Sequence edits in a minibinder directed at a bacterial cupin domain

The target was a bacterial (S)-ureidoglycine aminohydrolase cupin domain-containing protein, of which the sequence used may represent a single domain. The site lay mostly on beta strands, together with nearby loops and a helical segment.

Target sequence: MIMKIIKKNQVEKVKNSHTCMVMEYPLRDTEINGAIAEILGRYPHEGWIMNMICKELVYVLSGKVDLAVLGKKVKLEEGDEAIIMPKEKFYWEGRCKLFIACTPAWCSSQYKEEV

The starting design was a helical minibinder of 94 residues: GVSFSESRELTRLQYKRLENLLKEKAKKSEKARLLLEEFEAGEPTPESEYINKMYSAIDELARLYKKGKIKTVDELLEKVDKKIKEVLEEAESN

Predicted complex (target, then binder):
Amino acid sequence: MIMKIIKKNQVEKVKNSHTCMVMEYPLRDTEINGAIAEILGRYPHEGWIMNMICKELVYVLSGKVDLAVLGKKVKLEEGDEAIIMPKEKFYWEGRCKLFIACTPAWCSSQYKEEV
Amino acid sequence: GVSFSESRELTRLQYKRLENLLKEKAKKSEKARLLLEEFEAGEPTPESEYINKMYSAIDELARLYKKGKIKTVDELLEKVDKKIKEVLEEAESN
């Protein structure tokens, strides 16, 4: 059995910007991973971000946020869920906490930012 | 311009240096404690002017690195440390 567990005290907390803190769970699986993100404004601060390969499944744990994807802006609140497809440019704007799962597992080499 | 993962990792490293410095200084500095609180919570404090200067410094140093004016990640992080300390000292003087 190769169950993988990360307890909350093993979480790696990192800021992607002053408006986005991410709690990463280093499960070390190649096919899926999860994280918690806290959005406190607009992330990224300018422009947009994009995954070249990963689908990004997002569930709003608390708060409210706008998700802007390729010219379409959608309001999300606690309990809402969305999938951001590969190569879709997006940004977040609001104050919320998100659960995020990526498949395949997210890695930095496939991630883009543009101002 | 489009940037790959290096930009995000550099930003994460810079913010980690800011956080570590503020945590250490907060043991003996009320101003550092307030700056750390704003950094962690995102809620304005009386010290917002100074935390915003720290954020602006991080952004400028990252831009200089991308332009090749700062040659290595180690040099970048040393400059981040130095600038954050300078801004904190300014805050503590006022």

All structures and binding outcomes described here were predicted by computation, and none was measured in an assay. Each step edited the working design, meaning the best variant up to that point, and was compared with it.

Step 1 changed binder Tyr15 to Thr and Tyr55 to Ser, and the variant was predicted to hold the target more loosely than the starting design. The edits replaced aromatic rings in helices 1 and 3 with small hydroxyl side chains. Neither design could be placed reliably on the target, so contacts did not explain the decline.

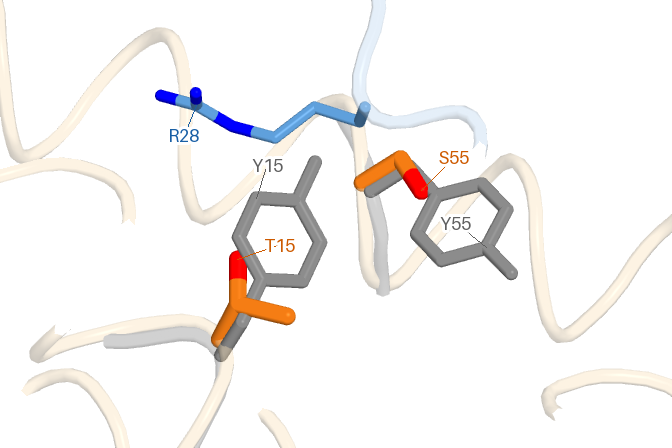
Tyr15 to Thr and Tyr55 to Ser are shown with target Arg28, the old binder laid onto the new pose, with old side chains gray, new ones orange and target residues blue. In every panel, a dashed line is a polar contact in that particular model; only those that persist from model to model count as bonds in the text.

In step 2, Arg8 to His and Arg12 to His left a weaker predicted binder. Two long, positively charged side chains in helix 1 became shorter and largely neutral. The binding geometry remained uncertain, and the edits were dropped.

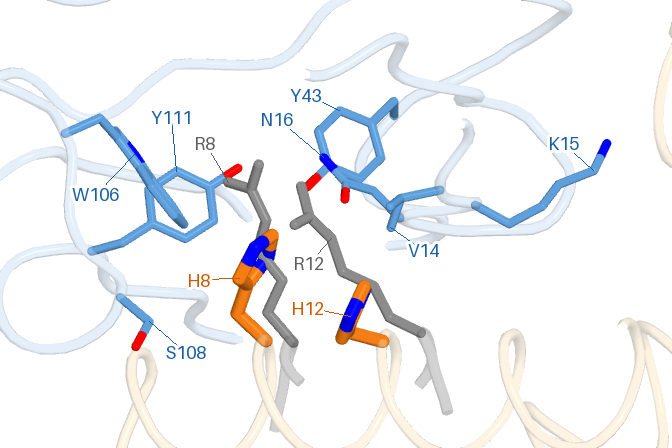
Arg8 to His and Arg12 to His are shown with target Val14, Asn16, Tyr43, Trp106 and Tyr111.

Step 3, Arg8 to Pro, weakened predicted affinity. Proline lacks a backbone amide hydrogen and may have disturbed helix 1, although there was no dependable pose against which to check this.

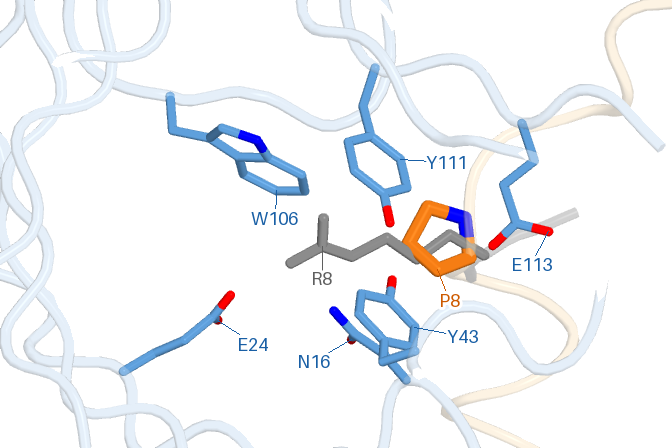
Arg8 to Pro is shown with target Asn16, Tyr43, Trp106 and Tyr111.

In step 4, the computed effect of Ala41 to Trp on binding was about neutral. The much larger side chain in helix 2 left the binder's placement unresolved, and the starting sequence remained the working design.

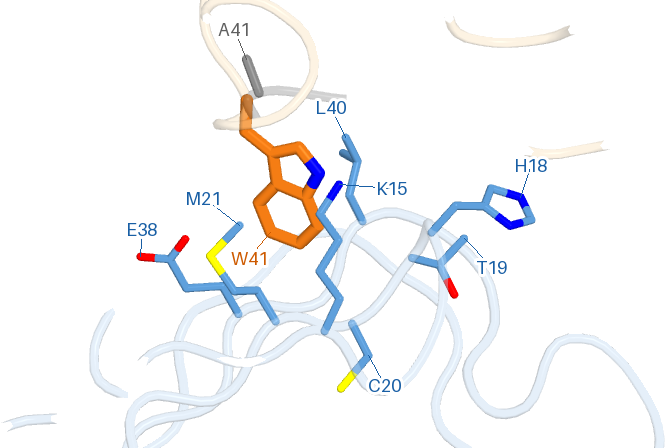
Ala41 to Trp is shown with target Lys15, His18, Met21 and Leu40.

Step 5 combined Phe4 to Ser with Ser5 to Gly, and predicted affinity improved greatly. The binder now took up a well-defined pose. Its Ser4, early in helix 1, lay against target Tyr111, Lys112 and Glu113 and formed a hydrogen bond to the Glu113 backbone, while its Gly5 only grazed target Ser108 and Tyr111. Smaller side chains plausibly let this end of the helix approach the target strand, with serine supplying a hydroxyl that phenylalanine lacks. Neither edit was tested alone, and both entered the working design.

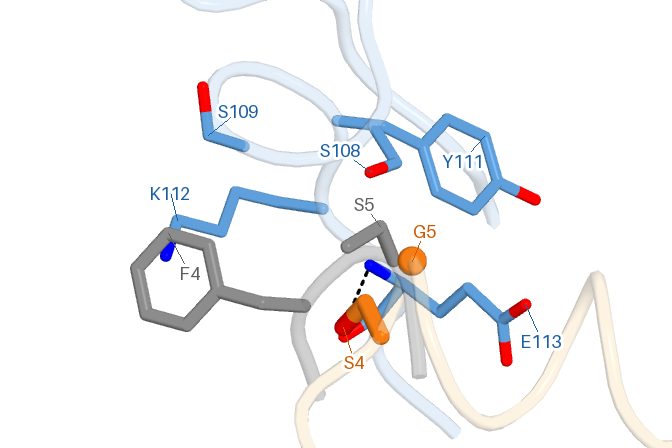
Phe4 to Ser and Ser5 to Gly are shown with target Ser108, Tyr111, Lys112 and Glu113.

Step 6, Arg12 to Lys, was expected to weaken binding severely. Binder Arg12 had rested on target Val14, hydrogen-bonded to Asn16 and formed a salt bridge with Glu24, whereas the lysine variant had no reliable pose. Because the charge was conserved, the loss suggested that arginine's reach and branched guanidinium group were needed to engage both polar partners at once.

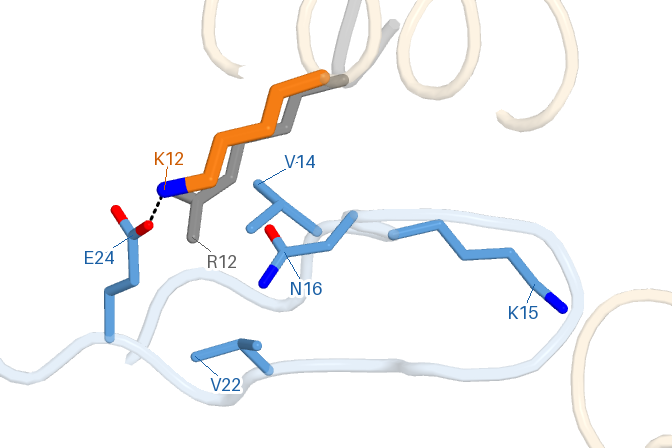
Arg12 to Lys is shown with target Val14, Asn16 and Glu24.

After Tyr15 to Ser, Ala41 to Tyr and Tyr55 to Leu in step 7, the modelled binder held the target far more loosely, and its placement became uncertain. Binder Tyr15 had lain along target Lys15, Ser17 and His18, with a hydrogen bond to the His18 backbone, and binder Tyr55 had met the same histidine. The backbone of binder Ala41 had bonded to target Arg95. Removing both rings around His18 was a plausible cause, but the edits were not separated.

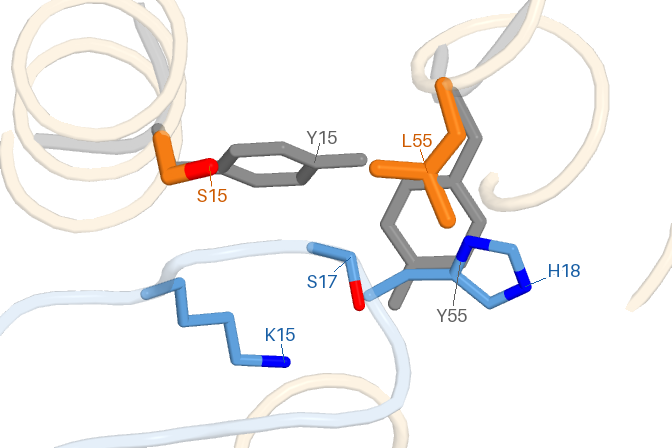
Tyr15 to Ser and Tyr55 to Leu are laid onto the earlier pose beside target Lys15, Ser17 and His18.

In step 8, Ala41 to Phe left a roughly equal predicted binder and was not adopted. The backbone hydrogen bond to target Arg95 gave way to marginal contact with Leu40 and Arg95. Position 41 therefore appeared to accept a large ring without offering it much to pack against.

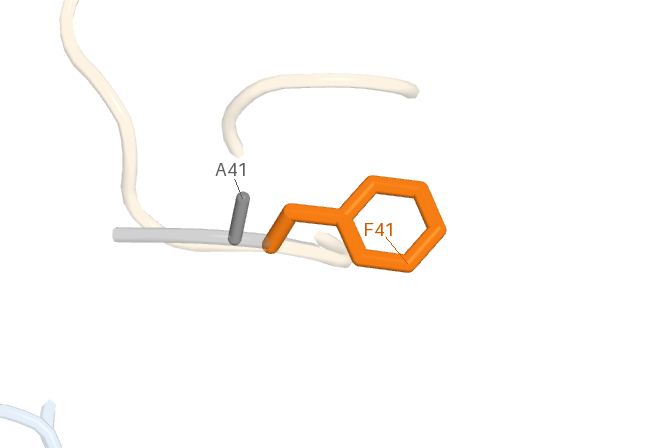
Ala41 to Phe is shown, with no target residue near enough to be drawn.

Step 9, Glu43 to Trp, sharply weakened predicted affinity. Glu43, in a binder loop, had formed a salt bridge with target Arg95, and the variant could not be positioned with confidence. Loss of the charge pair, the bulk of the indole ring, or both could have been responsible.

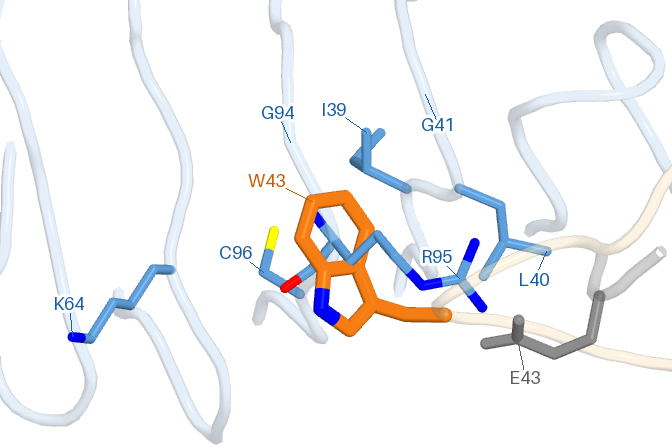
Glu43 to Trp is laid onto the earlier pose beside target Leu40, Lys64 and Arg95.

In step 10, the computed effect of Ala41 to Thr with Tyr55 to Glu was strongly negative. With no settled pose, neither the backbone bond from position 41 to target Arg95 nor the packing of position 55 against target His18 could be traced. Since position 41 had tolerated phenylalanine, exchanging the Tyr55 ring for a carboxylate seemed the likelier cause.

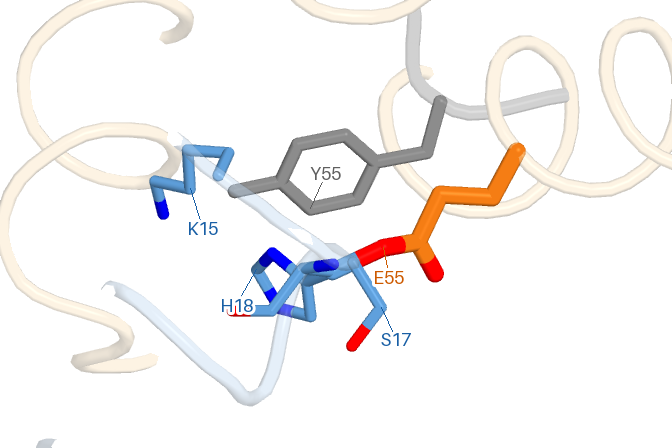
Tyr55 to Glu is shown with target Lys15, Ser17 and His18.

Step 11 introduced Ser4 to Ala, Tyr15 to Val and Lys16 to Arg, and predicted affinity fell far below that of the working design. The original binder residues had hydrogen-bonded to the target backbone at Glu113, His18 and Lys13, respectively. Alanine and valine lack hydroxyl groups, so helix 1 may have lost anchors at separate points, but the variant gave no trustworthy pose to confirm it.

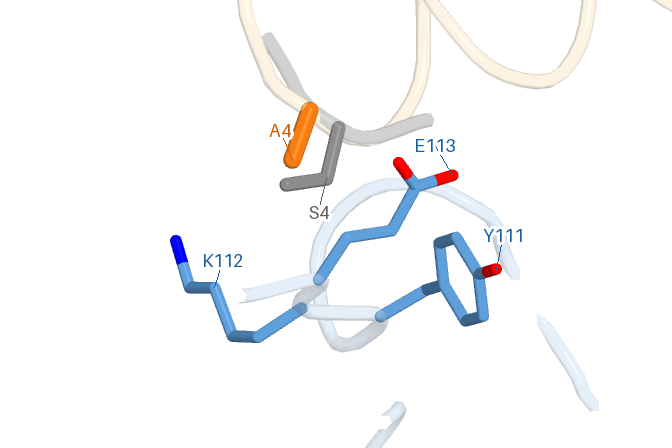
Ser4 to Ala is laid onto the earlier pose beside target Tyr111, Lys112 and Glu113.

Step 12, comprising Ser7 to Tyr, Tyr15 to Gln and Ala41 to Trp, was expected to weaken binding greatly. Binder Ser7 had only brushed target Glu113, and Ala41 had reached target Arg95 through its backbone. Glutamine can form hydrogen bonds but lacks the broad ring that binder Tyr15 had laid against the target. This may explain why the pose became indeterminate, although the added bulk at positions 7 and 41 could also have contributed.

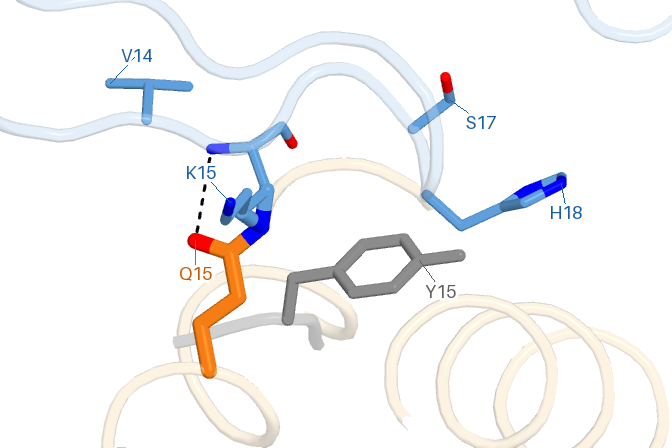
Tyr15 to Gln is shown with target Val14, Lys15, Ser17 and His18.

After Arg8 to Asp, Thr11 to Asn and Glu40 to Asp in step 13, the binder was predicted to grip the target more loosely, in a shifted pose. Binder Arg8 had packed against target Asn16, Trp106 and Tyr111 and hydrogen-bonded to Tyr43. Asp8 kept the Asn16 and Tyr43 contacts, but lost the other two rings and sat near the like charge of target Glu113. Binder Asn11 bonded to the backbone of target Asn16, where threonine had made only light contact, and Asp40 gave up a faint contact with target Leu40.

Elsewhere, binder Val2 met target Ile100 and binder Ser7 bonded to target Glu113, but binder Ser4 lost its hydrogen bond and its packing against target Tyr111 and Lys112. The new contacts apparently did not make up for these losses and the likely repulsion.

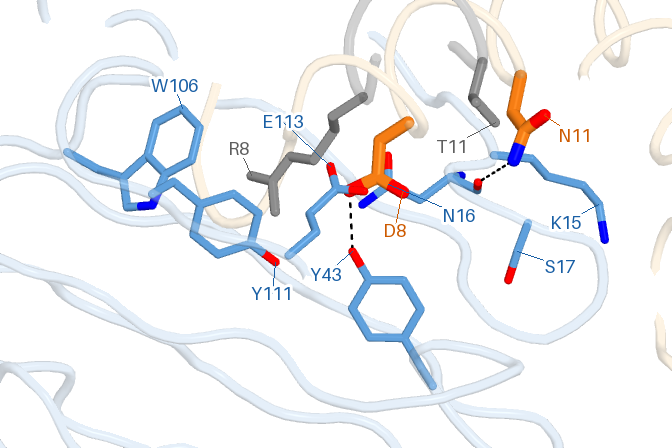
Arg8 to Asp and Thr11 to Asn are shown with target Asn16, Tyr43, Trp106, Tyr111 and Glu113.

In step 14, Ser4 to Asp, Arg12 to Leu and Phe39 to Tyr left a far weaker predicted binder with no defined placement. Leucine could not reproduce the polar bonds from binder Arg12 to target Asn16 and Glu24, and Asp4 would have brought a negative charge toward target Glu113. Binder Phe39 had contacted target Lys15, but this step did not separate the effect of replacing it from the others.

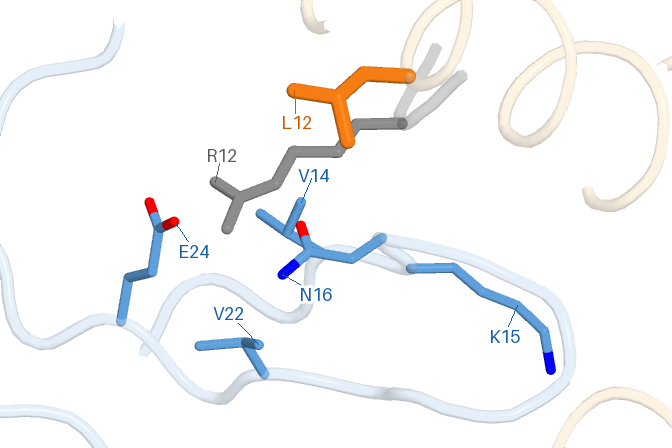
Arg12 to Leu is shown with target Val14, Asn16, Val22 and Glu24.

Step 15, Tyr15 to Arg with Lys16 to Gly, greatly reduced predicted affinity and left the pose unresolved. Arginine would have put a positive charge near target Lys15, where the tyrosine ring had rested. Glycine removed the side chain at a position that had bonded to the backbone of target Lys13, and may also have loosened helix 1. The working design was still that of step 5.

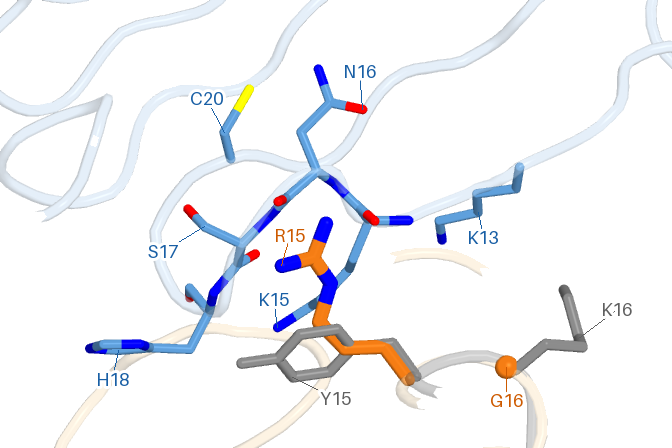
Tyr15 to Arg and Lys16 to Gly are laid onto the earlier pose beside target Lys13, Lys15, Ser17 and His18.

In step 16, the computed effect of Phe39 to Tyr alone was positive, and the edit was carried forward. With either ring, this helix 2 residue packed against target Lys15 and made a backbone hydrogen bond to it, so the contacts did not explain the gain. The result did suggest that the loss in step 14 arose at position 4, position 12 or both.

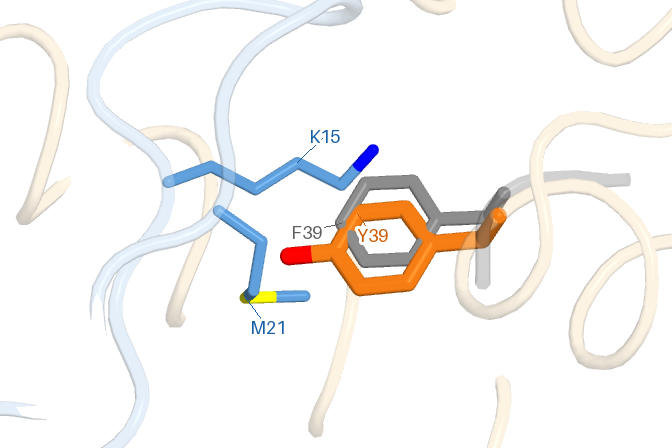
Phe39 to Tyr is shown with target Lys15 and Met21.

With Arg8 to Leu in step 17, predicted affinity improved over the working design, and the edit was kept. Leu8 lay against target Asn16, Trp106 and Tyr111, as arginine had, while neighbouring binder Glu9 gained packing and a hydrogen bond with target Ser108. A nonpolar, helix-favoring side chain probably suited this aromatic patch by covering it without burying a charge. That reading was consistent with the poorer results for proline and for the variants containing histidine or aspartate here.

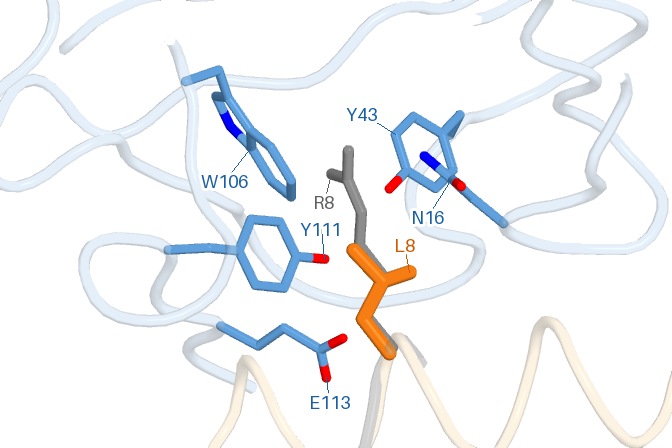
Arg8 to Leu is shown with target Asn16, Tyr43, Trp106 and Tyr111.

Step 18, combining Leu10 to Ala, Ala41 to Thr and Arg63 to Lys, was expected to improve binding, and all three edits were retained. In helix 3, binder Lys63 formed a salt bridge with target Glu46, where arginine had made no lasting contact, and the unchanged binder Lys66 gained one with target Glu113. Position 10 had no steady contact before or after. Thr41 only skimmed target Leu40 and lost the backbone bond to Arg95, and binder Lys16 lost its bond to target Lys13. The new charge pairs may have outweighed these losses, but no single edit could be credited.

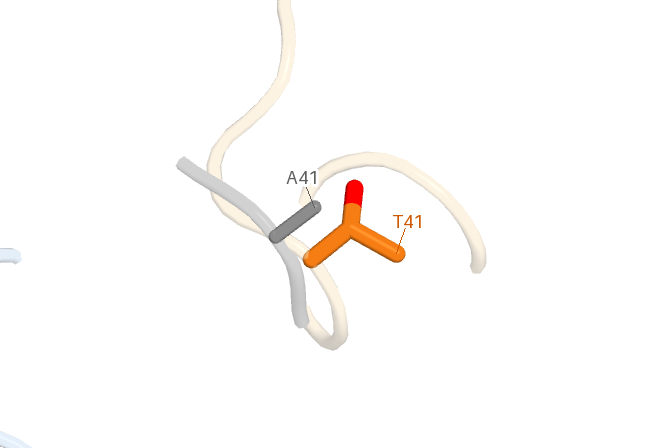
Ala41 to Thr is shown, with no target residue near enough to be drawn.

The design from step 18 was the best of the series, with a confidently modelled interface and far stronger predicted binding than the start.

Final sequence: GVSSGESLEATRLQYKRLENLLKEKAKKSEKARLLLEEYETGEPTPESEYINKMYSAIDELAKLYKKGKIKTVDELLEKVDKKIKEVLEEAESN

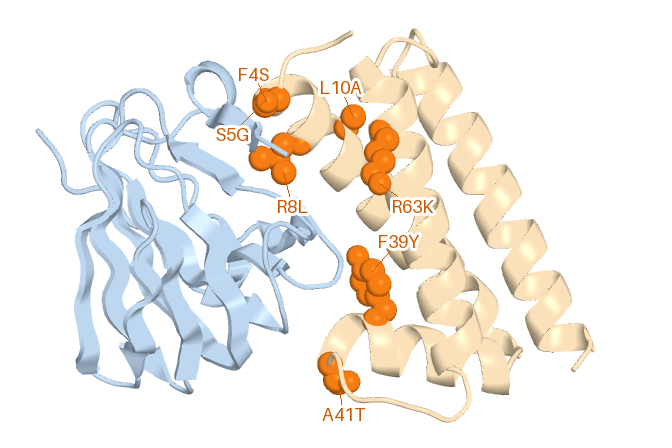
The whole final complex is shown with the target pale blue, the binder pale orange and the side chains that differ from the start as orange spheres.

Taken together, the predictions favored an interface carried largely by binder helix 1. They preferred small residues at positions 4 and 5, with Ser4 bonding to the backbone of target Glu113, and a nonpolar leucine at 8 against target Trp106 and Tyr111, next to Glu9 on target Ser108. They also favored arginine at 12 for target Asn16 and Glu24, and tyrosine at 15 along target Lys15, Ser17 and His18. Beyond that helix, the preferred binder set Tyr39 against target Lys15 and Tyr55 against target His18, and paired its Glu43, Lys63 and Lys66 with target Arg95, Glu46 and Glu113, respectively. Position 41 tolerated varied side chains.

The predictions disfavored proline at binder position 8, tryptophan at 43 and even the conservative lysine at 12. On the less direct evidence of combined edits, they also argued against removing the rings at 15 and 55, and against acidic side chains at 4 or 8, near target Glu113.